Designing a nanobody against a PadR family regulator

The target is a PadR family transcriptional regulator from unclassified Theionarchaea.

Target sequence: MRNEETGGDPKFEKNLISGIISLILLAITEKSKEPLYGYRIWKEMEARENGKVSLKQGTIYPVLRTLQKEGLLESEIRASESGPARKYYWITAKGKGTLKIWKESWYNTRDFVESILGGETHE

Starting nanobody, numbered sequentially along the chain: QVQLVESGGGSVQAGGSLRLSCAASGNTDDIQTMGWFRQGPGKEREGVASILLDDRYTYYTDSVKGRFTISQDNAKNTIYLQMNSLKPEDTAMYFCAGSNEEYVAVGKASDYDYWGRGTQVTVSS

Predicted complex (target, then binder):
Amino acid sequence: MRNEETGGDPKFEKNLISGIISLILLAITEKSKEPLYGYRIWKEMEARENGKVSLKQGTIYPVLRTLQKEGLLESEIRASESGPARKYYWITAKGKGTLKIWKESWYNTRDFVESILGGETHE
Amino acid sequence: QVQLVESGGGSVQAGGSLRLSCAASGNTDDIQTMGWFRQGPGKEREGVASILLDDRYTYYTDSVKGRFTISQDNAKNTIYLQMNSLKPEDTAMYFCAGSNEEYVAVGKASDYDYWGRGTQVTVSS
Repeated sequence: MRNEETGGDPKFEKNLISGIISLILLAITEKSKEPLYGYRIWKEMEARENGKVSLKQGTIYPVLRTLQKEGLLESEIRASESGPARKYYWITAKGKGTLKIWKESWYNTRDFVESILGGETHE
Repeated sequence: QVQLVESGGGSVQAGGSLRLSCAASGNTDDIQTMGWFRQGPGKEREGVASILLDDRYTYYTDSVKGRFTISQDNAKNTIYLQMNSLKPEDTAMYFCAGSNEEYVAVGKASDYDYWGRGTQVTVSS
């Protein structure tokens, strides 16, 4: 569990999530049929971890920009007459193809890790 | 954690120029947007200019367009406001502000998470 019995290791958990954050953010944008701004993307991630995501909101922006630079996301600045303009992101066709490959890599990695840890049952 | 420190304020005659600086320190990776606000005597704080740091996209309120230029120096985590053709109505306390979100318009003060203490600009006629 988290830290309550001295059991959590926040540094290890942060490193683990950081290694897969690109997959997570790309998947969130793919599931949405509408462009999303960074705060909404972060809230979608937070909601799925019961509001206990250890990553700060600010950590997602460099990753989003990298995904854009690599052509997996596109972005647009939308001006509003009554509110702040924001930068919105959406997944590209290349991004959808890449996500499919990354999902398979994730499942293979999960199975590999479980095969090493698999002397124990975690049902 | 994030600190914003303004400098460069002062007194100048109408038609003159000043350059304000705002240096960010601490957890500066949290800052996506920076901007300048000002508050004149008896007035509400109003947005002046903003910059989306990574994209370098800038926005200006109408009263300063063509006279003021916002810019940044990524190496020093610093933004600037070059103020030319200053008018007495530009007299105000100028505040640097930062946001965790990717805003491109100055917006409302409530959209910003971090604030400097301000630097006074006085333009005499």

Every structure and binding outcome described here is a computational prediction, not a measurement.

The first step gives the nanobody asparagine in place of Asp54 and alanine in place of Asp55 in its CDR2 loop, plus valine in place of Glu101 in CDR3. Predicted affinity falls. The original acids form salt bridges with the target's Arg65, Lys87 and Arg86, respectively. Neutral replacements cannot do that, which may explain why the variant has no reliable modelled position on the target. The starting design remains the baseline, which changes only when a step improves on it.

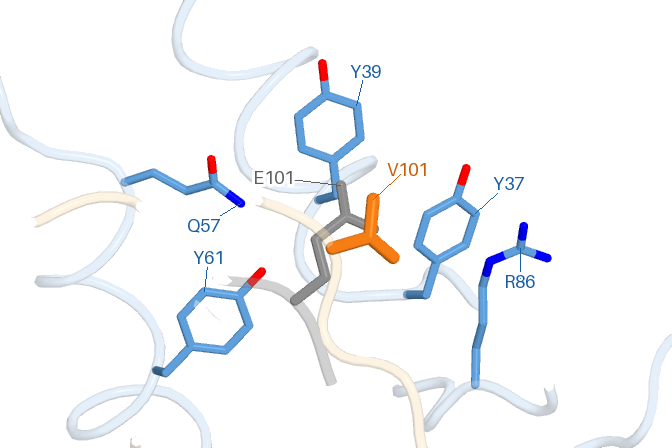
Valine (new, orange) in place of Glu101 (old, gray), with target residues including Tyr39 and Arg86 in blue. Dashes in these pictures mark polar contacts in a single prediction; the text goes by what most predictions agree on, which may be fewer bonds.

With phenylalanine in place of Glu102 and tryptophan in place of Tyr103, both in CDR3, predicted affinity falls sharply. Glu102 lies against the target's Tyr61, Lys87 and Tyr89, pairs with Arg65, and hydrogen bonds to Tyr89 and the Lys87 backbone. Tyr103 rests on target Pro84 and Arg86. The variant cannot be placed with confidence, plausibly because it trades charge for bulk.

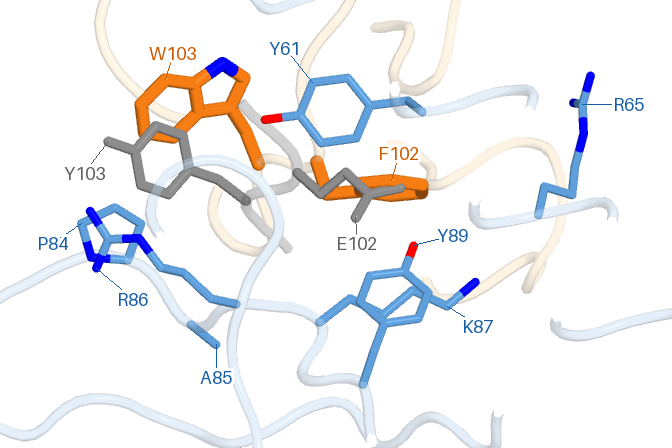
Phenylalanine in place of Glu102 and tryptophan in place of Tyr103, with target Tyr61, Arg65 and Arg86.

Next come glutamine in place of Asp29 in CDR1, aspartate in place of Glu102 and histidine in place of Tyr103. Predicted affinity drops steeply, and no convincing complex emerges. Asp29 has no stable contact to lose. Aspartate keeps the charge at 102 but may be too short for glutamate's partners, although the histidine could also be responsible.

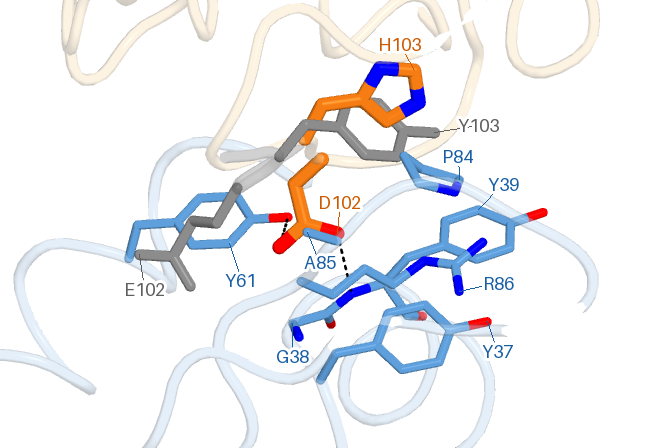
Aspartate in place of Glu102 and histidine in place of Tyr103, with target Tyr39, Tyr61 and Arg86.

Asparagine in place of Asp55, together with arginine in place of Tyr103, brings a large fall in predicted affinity. The binding geometry is uncertain, but charge suggests a reason: the binder gives up its salt bridge to target Lys87 and puts a positive side chain where tyrosine meets the positive Arg86.

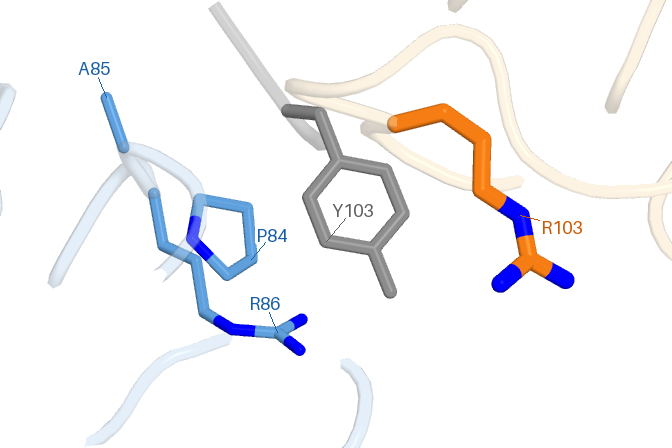
Arginine in place of Tyr103, with target Pro84, Ala85 and Arg86.

The following step puts leucine in place of Asp54, tyrosine in place of Asp55 and leucine in place of Tyr103. Predicted affinity falls a long way. Both CDR2 acids that pair with target Arg65 and Lys87 are removed, but without a trustworthy model of the complex, their role is only a guess.

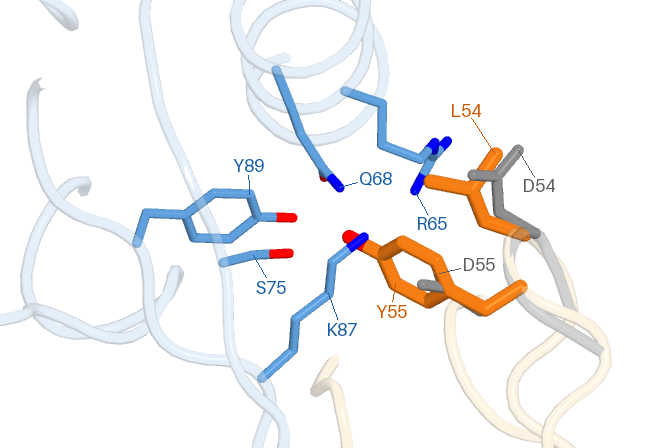
Leucine in place of Asp54 and tyrosine in place of Asp55, overlaid on the baseline pose with target Arg65 and Lys87.

With serine in place of Asp54 and, in CDR3, serine in place of Asn100 and leucine in place of Gly107, predicted affinity rises sharply. Ser54 still lies against target Arg65, without the salt bridge. Position 100 grazes target Gln57 and Tyr61 as before, and 107 has no consistent contact in either form. These contacts do not explain the gain. All three substitutions enter the baseline.

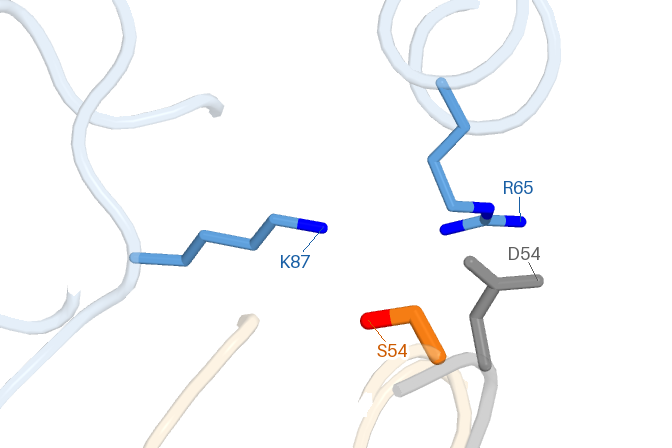
Serine in place of Asp54, with target Arg65 and Lys87.

Alanine in place of Val106 and arginine in place of Lys108, both in CDR3, raise predicted affinity. The smaller alanine preserves the contact with target Pro84, while arginine brushes Gly83 and Pro84 where lysine has no regular partner. The pair may fit this target loop better, and both are carried forward.

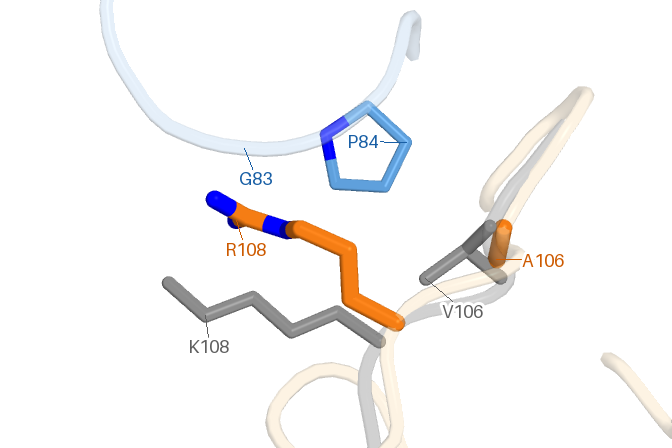
Alanine in place of Val106 and arginine in place of Lys108, with target Gly83 and Pro84.

Glutamate in place of Tyr103, with lysine in place of Arg108, lowers predicted affinity. An acid might seem a natural partner for target Arg86, yet Glu103 loses that contact and keeps only Pro84. Lys108 also gives up the light touch on target Gly83 and Pro84, so either loss could matter.

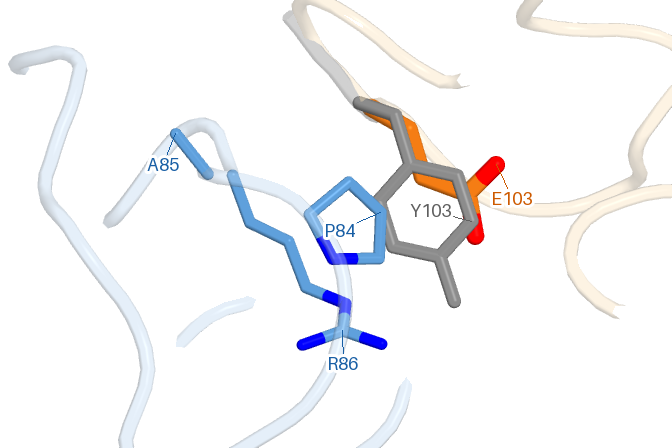
Glutamate in place of Tyr103, with target Pro84 and Arg86.

Leucine in place of Asn27 in CDR1 arrives with glutamate in place of Asp55 and aspartate in place of Tyr103. Predicted affinity falls heavily, leaving no dependable binding arrangement. In the baseline, Asn27 only skims target Lys56, while Asp55 pairs with Lys87. A short acid at 103 probably covers target Pro84 and Arg86 poorly, and the longer acid at 55 may add to the cost.

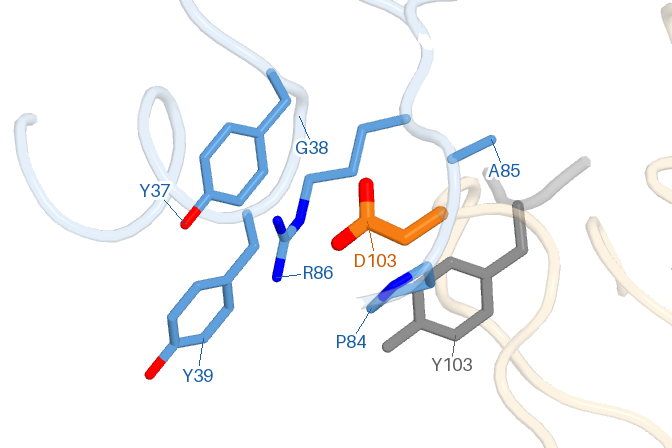
Aspartate in place of Tyr103, with target Tyr39, Pro84 and Arg86.

Glycine in place of Ser54 and leucine in place of Tyr103 leave predicted affinity about level, so neither is adopted. Glycine loses contact with target Arg65, and the binder's Glu101 loses a hydrogen bond to target Gln57. Leucine, however, sits on Pro84 and Arg86 as tyrosine does, suggesting that this patch can do without an aromatic partner.

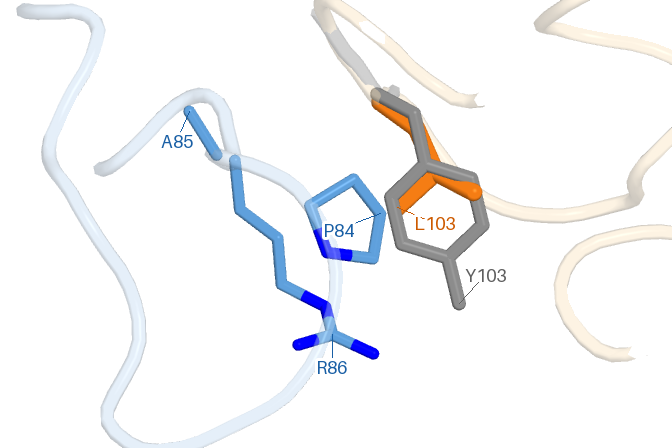
Leucine in place of Tyr103, with target Pro84, Ala85 and Arg86.

With leucine in place of Asp30 in CDR1, asparagine in place of Ser100 and leucine in place of Tyr103, predicted affinity is essentially unchanged. Position 30 still grazes target Gly58, 100 grazes Gln57 and Tyr61, and 103 covers Pro84 and Arg86. The binder's Val104 gains packing against target Ala85, while Glu101 again loses its bond to Gln57. The baseline stays.

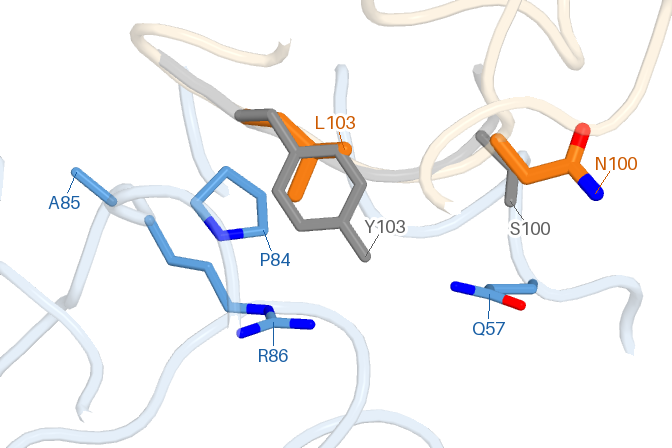
Leucine in place of Tyr103 and asparagine in place of Ser100, with target Gln57, Pro84 and Arg86.

Glutamine in place of Glu102 and tyrosine in place of Arg108 make predicted affinity fall. Glutamine keeps the hydrogen bonds to target Tyr89 and the Lys87 backbone, but cannot form the Arg65 salt bridge. The binder's Gln32 and Ser54 lose Arg65 too, hinting that the charge at 102 holds this arginine in position. Tyr108 also loses touch with target Gly83 and Pro84, so charge may not be the whole cause.

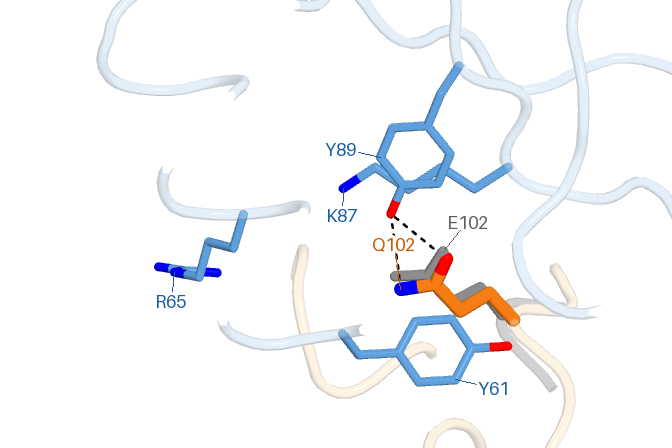
Glutamine in place of Glu102, with target Tyr61, Arg65, Lys87 and Tyr89.

Another step combines methionine in place of Ser54, lysine in place of Glu102 and proline in place of Tyr103. Predicted affinity plunges, and the model settles on no clear placement. Lysine would be expected to repel target Arg65, methionine may crowd it, and proline could distort the CDR3 backbone beside target Arg86 and Lys87.

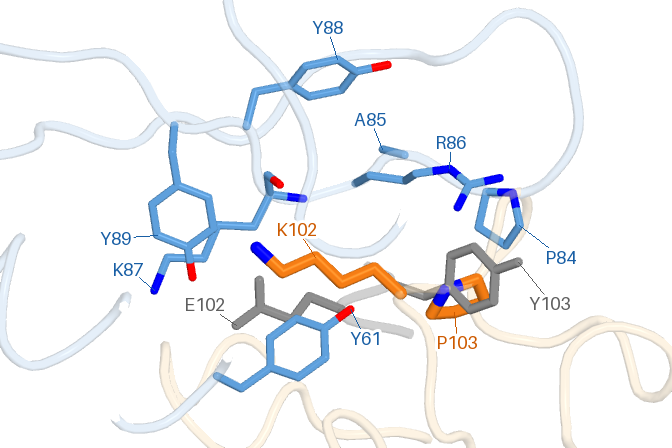
Lysine in place of Glu102 and proline in place of Tyr103, overlaid on the baseline pose with target Tyr61, Arg86 and Lys87.

Tyrosine in place of Asp29, serine in place of Asp30 and, in CDR3, alanine in place of Asp111 send predicted affinity far down. Both CDR1 positions still skim target Gly58, with Tyr29 also brushing Lys56, while the packing of 111 on target Pro84 dwindles to a touch. These shifts seem small for the result. Removing three acids may weaken attraction to a site rich in arginine and lysine.

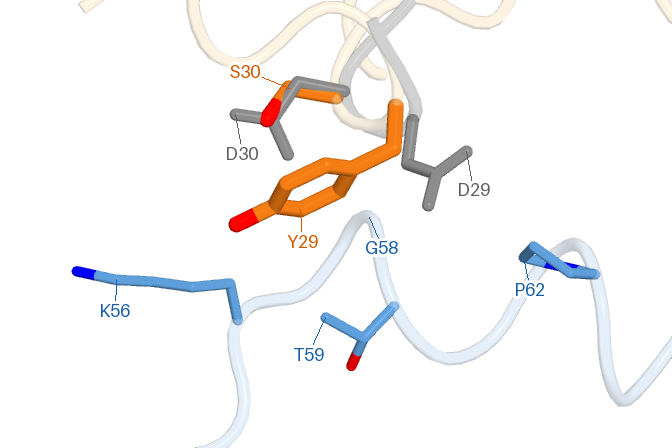
Tyrosine in place of Asp29 and serine in place of Asp30, with target Lys56 and Gly58.

With glutamate in place of Tyr57 in CDR2, leucine in place of Tyr103 and glycine in place of Ala105, predicted affinity rises. Glu57 packs against target Ile77, a contact Tyr57 makes in the starting design but no longer holds in the baseline. Leu103 keeps target Pro84 and Arg86, position 105 still grazes Pro84, and Glu101 loses its bond to target Gln57. The renewed packing or added negative charge may help, though neither is tested alone. All three substitutions join the baseline.

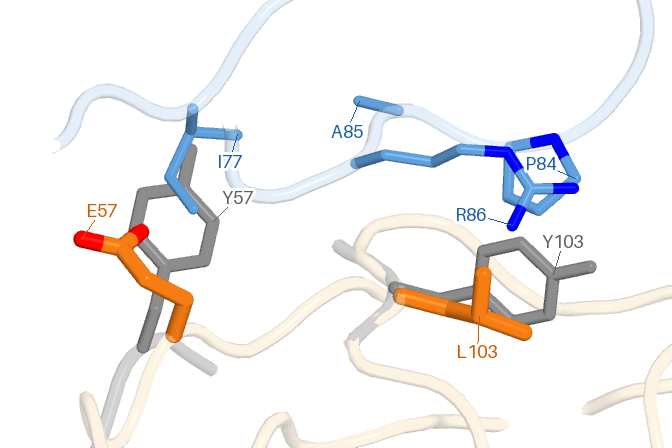
Leucine in place of Tyr103 and glutamate in place of Tyr57, with target Ile77, Pro84 and Arg86.

Tyrosine in place of Asn27, methionine in place of Glu101 and phenylalanine in place of Ala106 produce a steep fall in predicted affinity. Several contacts grow: Tyr27 settles against target Lys56, Phe106 spreads from Pro84 onto Ser82 and Gly83, and the binder's Asp30 hydrogen bonds to the target's Gly58 backbone. But Met101 loses the packing on target Tyr39 and the salt bridge to Arg86, which may outweigh those additions.

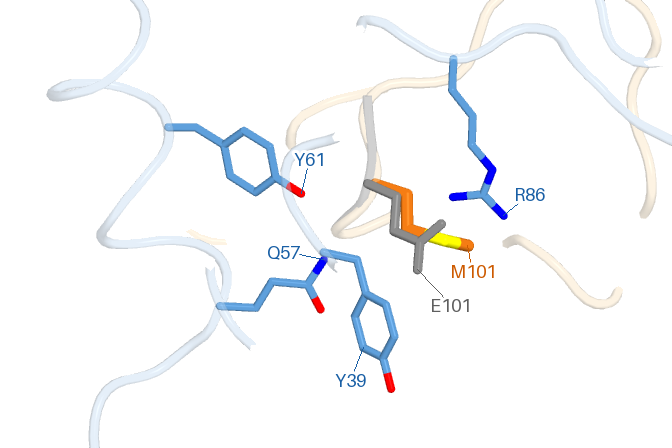
Methionine in place of Glu101, with target Tyr39, Gln57, Tyr61 and Arg86.

Given leucine in place of Asp29, valine in place of Glu102 and phenylalanine in place of Val104, predicted affinity falls sharply. Leu29 only brushes target Gly58 and Thr59. Phe104 extends its packing from target Ile77 to Ala85, Arg86 and Lys87, but Val102 retains only Tyr61. Although Ser54 gains a hydrogen bond to target Arg65, Gln32 loses its own, and Asp55 parts from Lys87. Extra hydrophobic contact seems a poor exchange for this polar network.

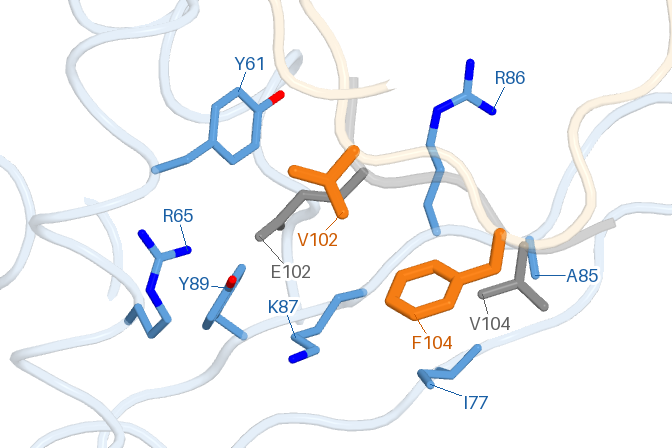
Valine in place of Glu102 and phenylalanine in place of Val104, with target Tyr61, Arg65, Ile77 and Lys87.

Leucine in place of Asn27, lysine in place of Gln32 in CDR1 and glutamate in place of Asp55 cause a large drop in predicted affinity. Leu27 loses the faint contact with target Lys56. Lys32 stays on target Tyr61 but hydrogen bonds to the Gly58 backbone instead of Arg65, perhaps because like charges repel. Glu55 keeps the salt bridge to target Lys87 without the packing, and the binder's Glu102 no longer packs against Tyr89.

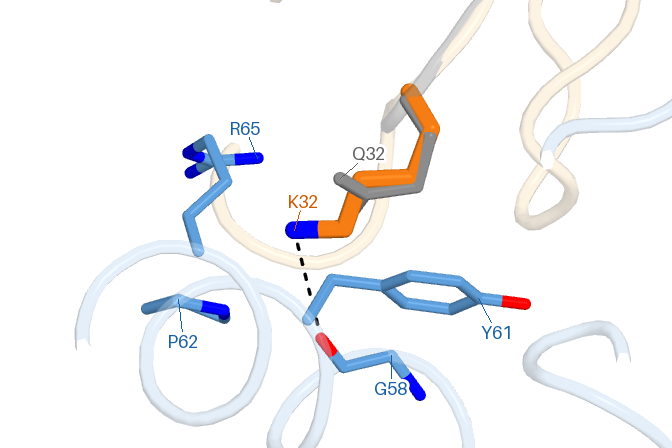
Lysine in place of Gln32, with target Gly58, Tyr61 and Arg65.

The best design overall carries Ser54, Glu57, Ser100, Leu103, Gly105, Ala106, Leu107 and Arg108. Its predicted affinity is far above that of the start, and its interface is modelled with confidence.

Final sequence: QVQLVESGGGSVQAGGSLRLSCAASGNTDDIQTMGWFRQGPGKEREGVASILLSDRETYYTDSVKGRFTISQDNAKNTIYLQMNSLKPEDTAMYFCAGSSEELVGALRASDYDYWGRGTQVTVSS

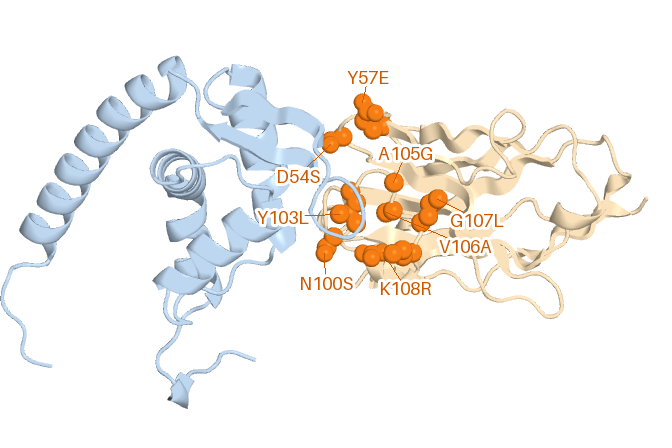
The final complex, with the target pale blue, the binder pale orange and side chains that differ from the start as orange spheres.

The predictions favor a binder that meets this target's positive residues with well-placed acids: Glu102 for Arg65, Glu101 for Arg86 and Asp55 for Lys87. Glu102 also engages target Tyr61 and Tyr89, while the binder's neutral Gln32 adds a hydrogen bond to Arg65. Every variant altering one of these four fares worse, though always alongside other substitutions. Position 54, by contrast, does well with a small, uncharged serine.

Around the target's Pro84 loop, the models favor leucine or tyrosine at binder position 103, with Ala106, Arg108 and Asp111 nearby. Val104 supplies a backbone hydrogen bond to target Ala85 and joins Glu57 against Ile77. The predictions argue against charged residues at 103, stripping several acids at once, and exchanging the central salt bridges for hydrophobic contact.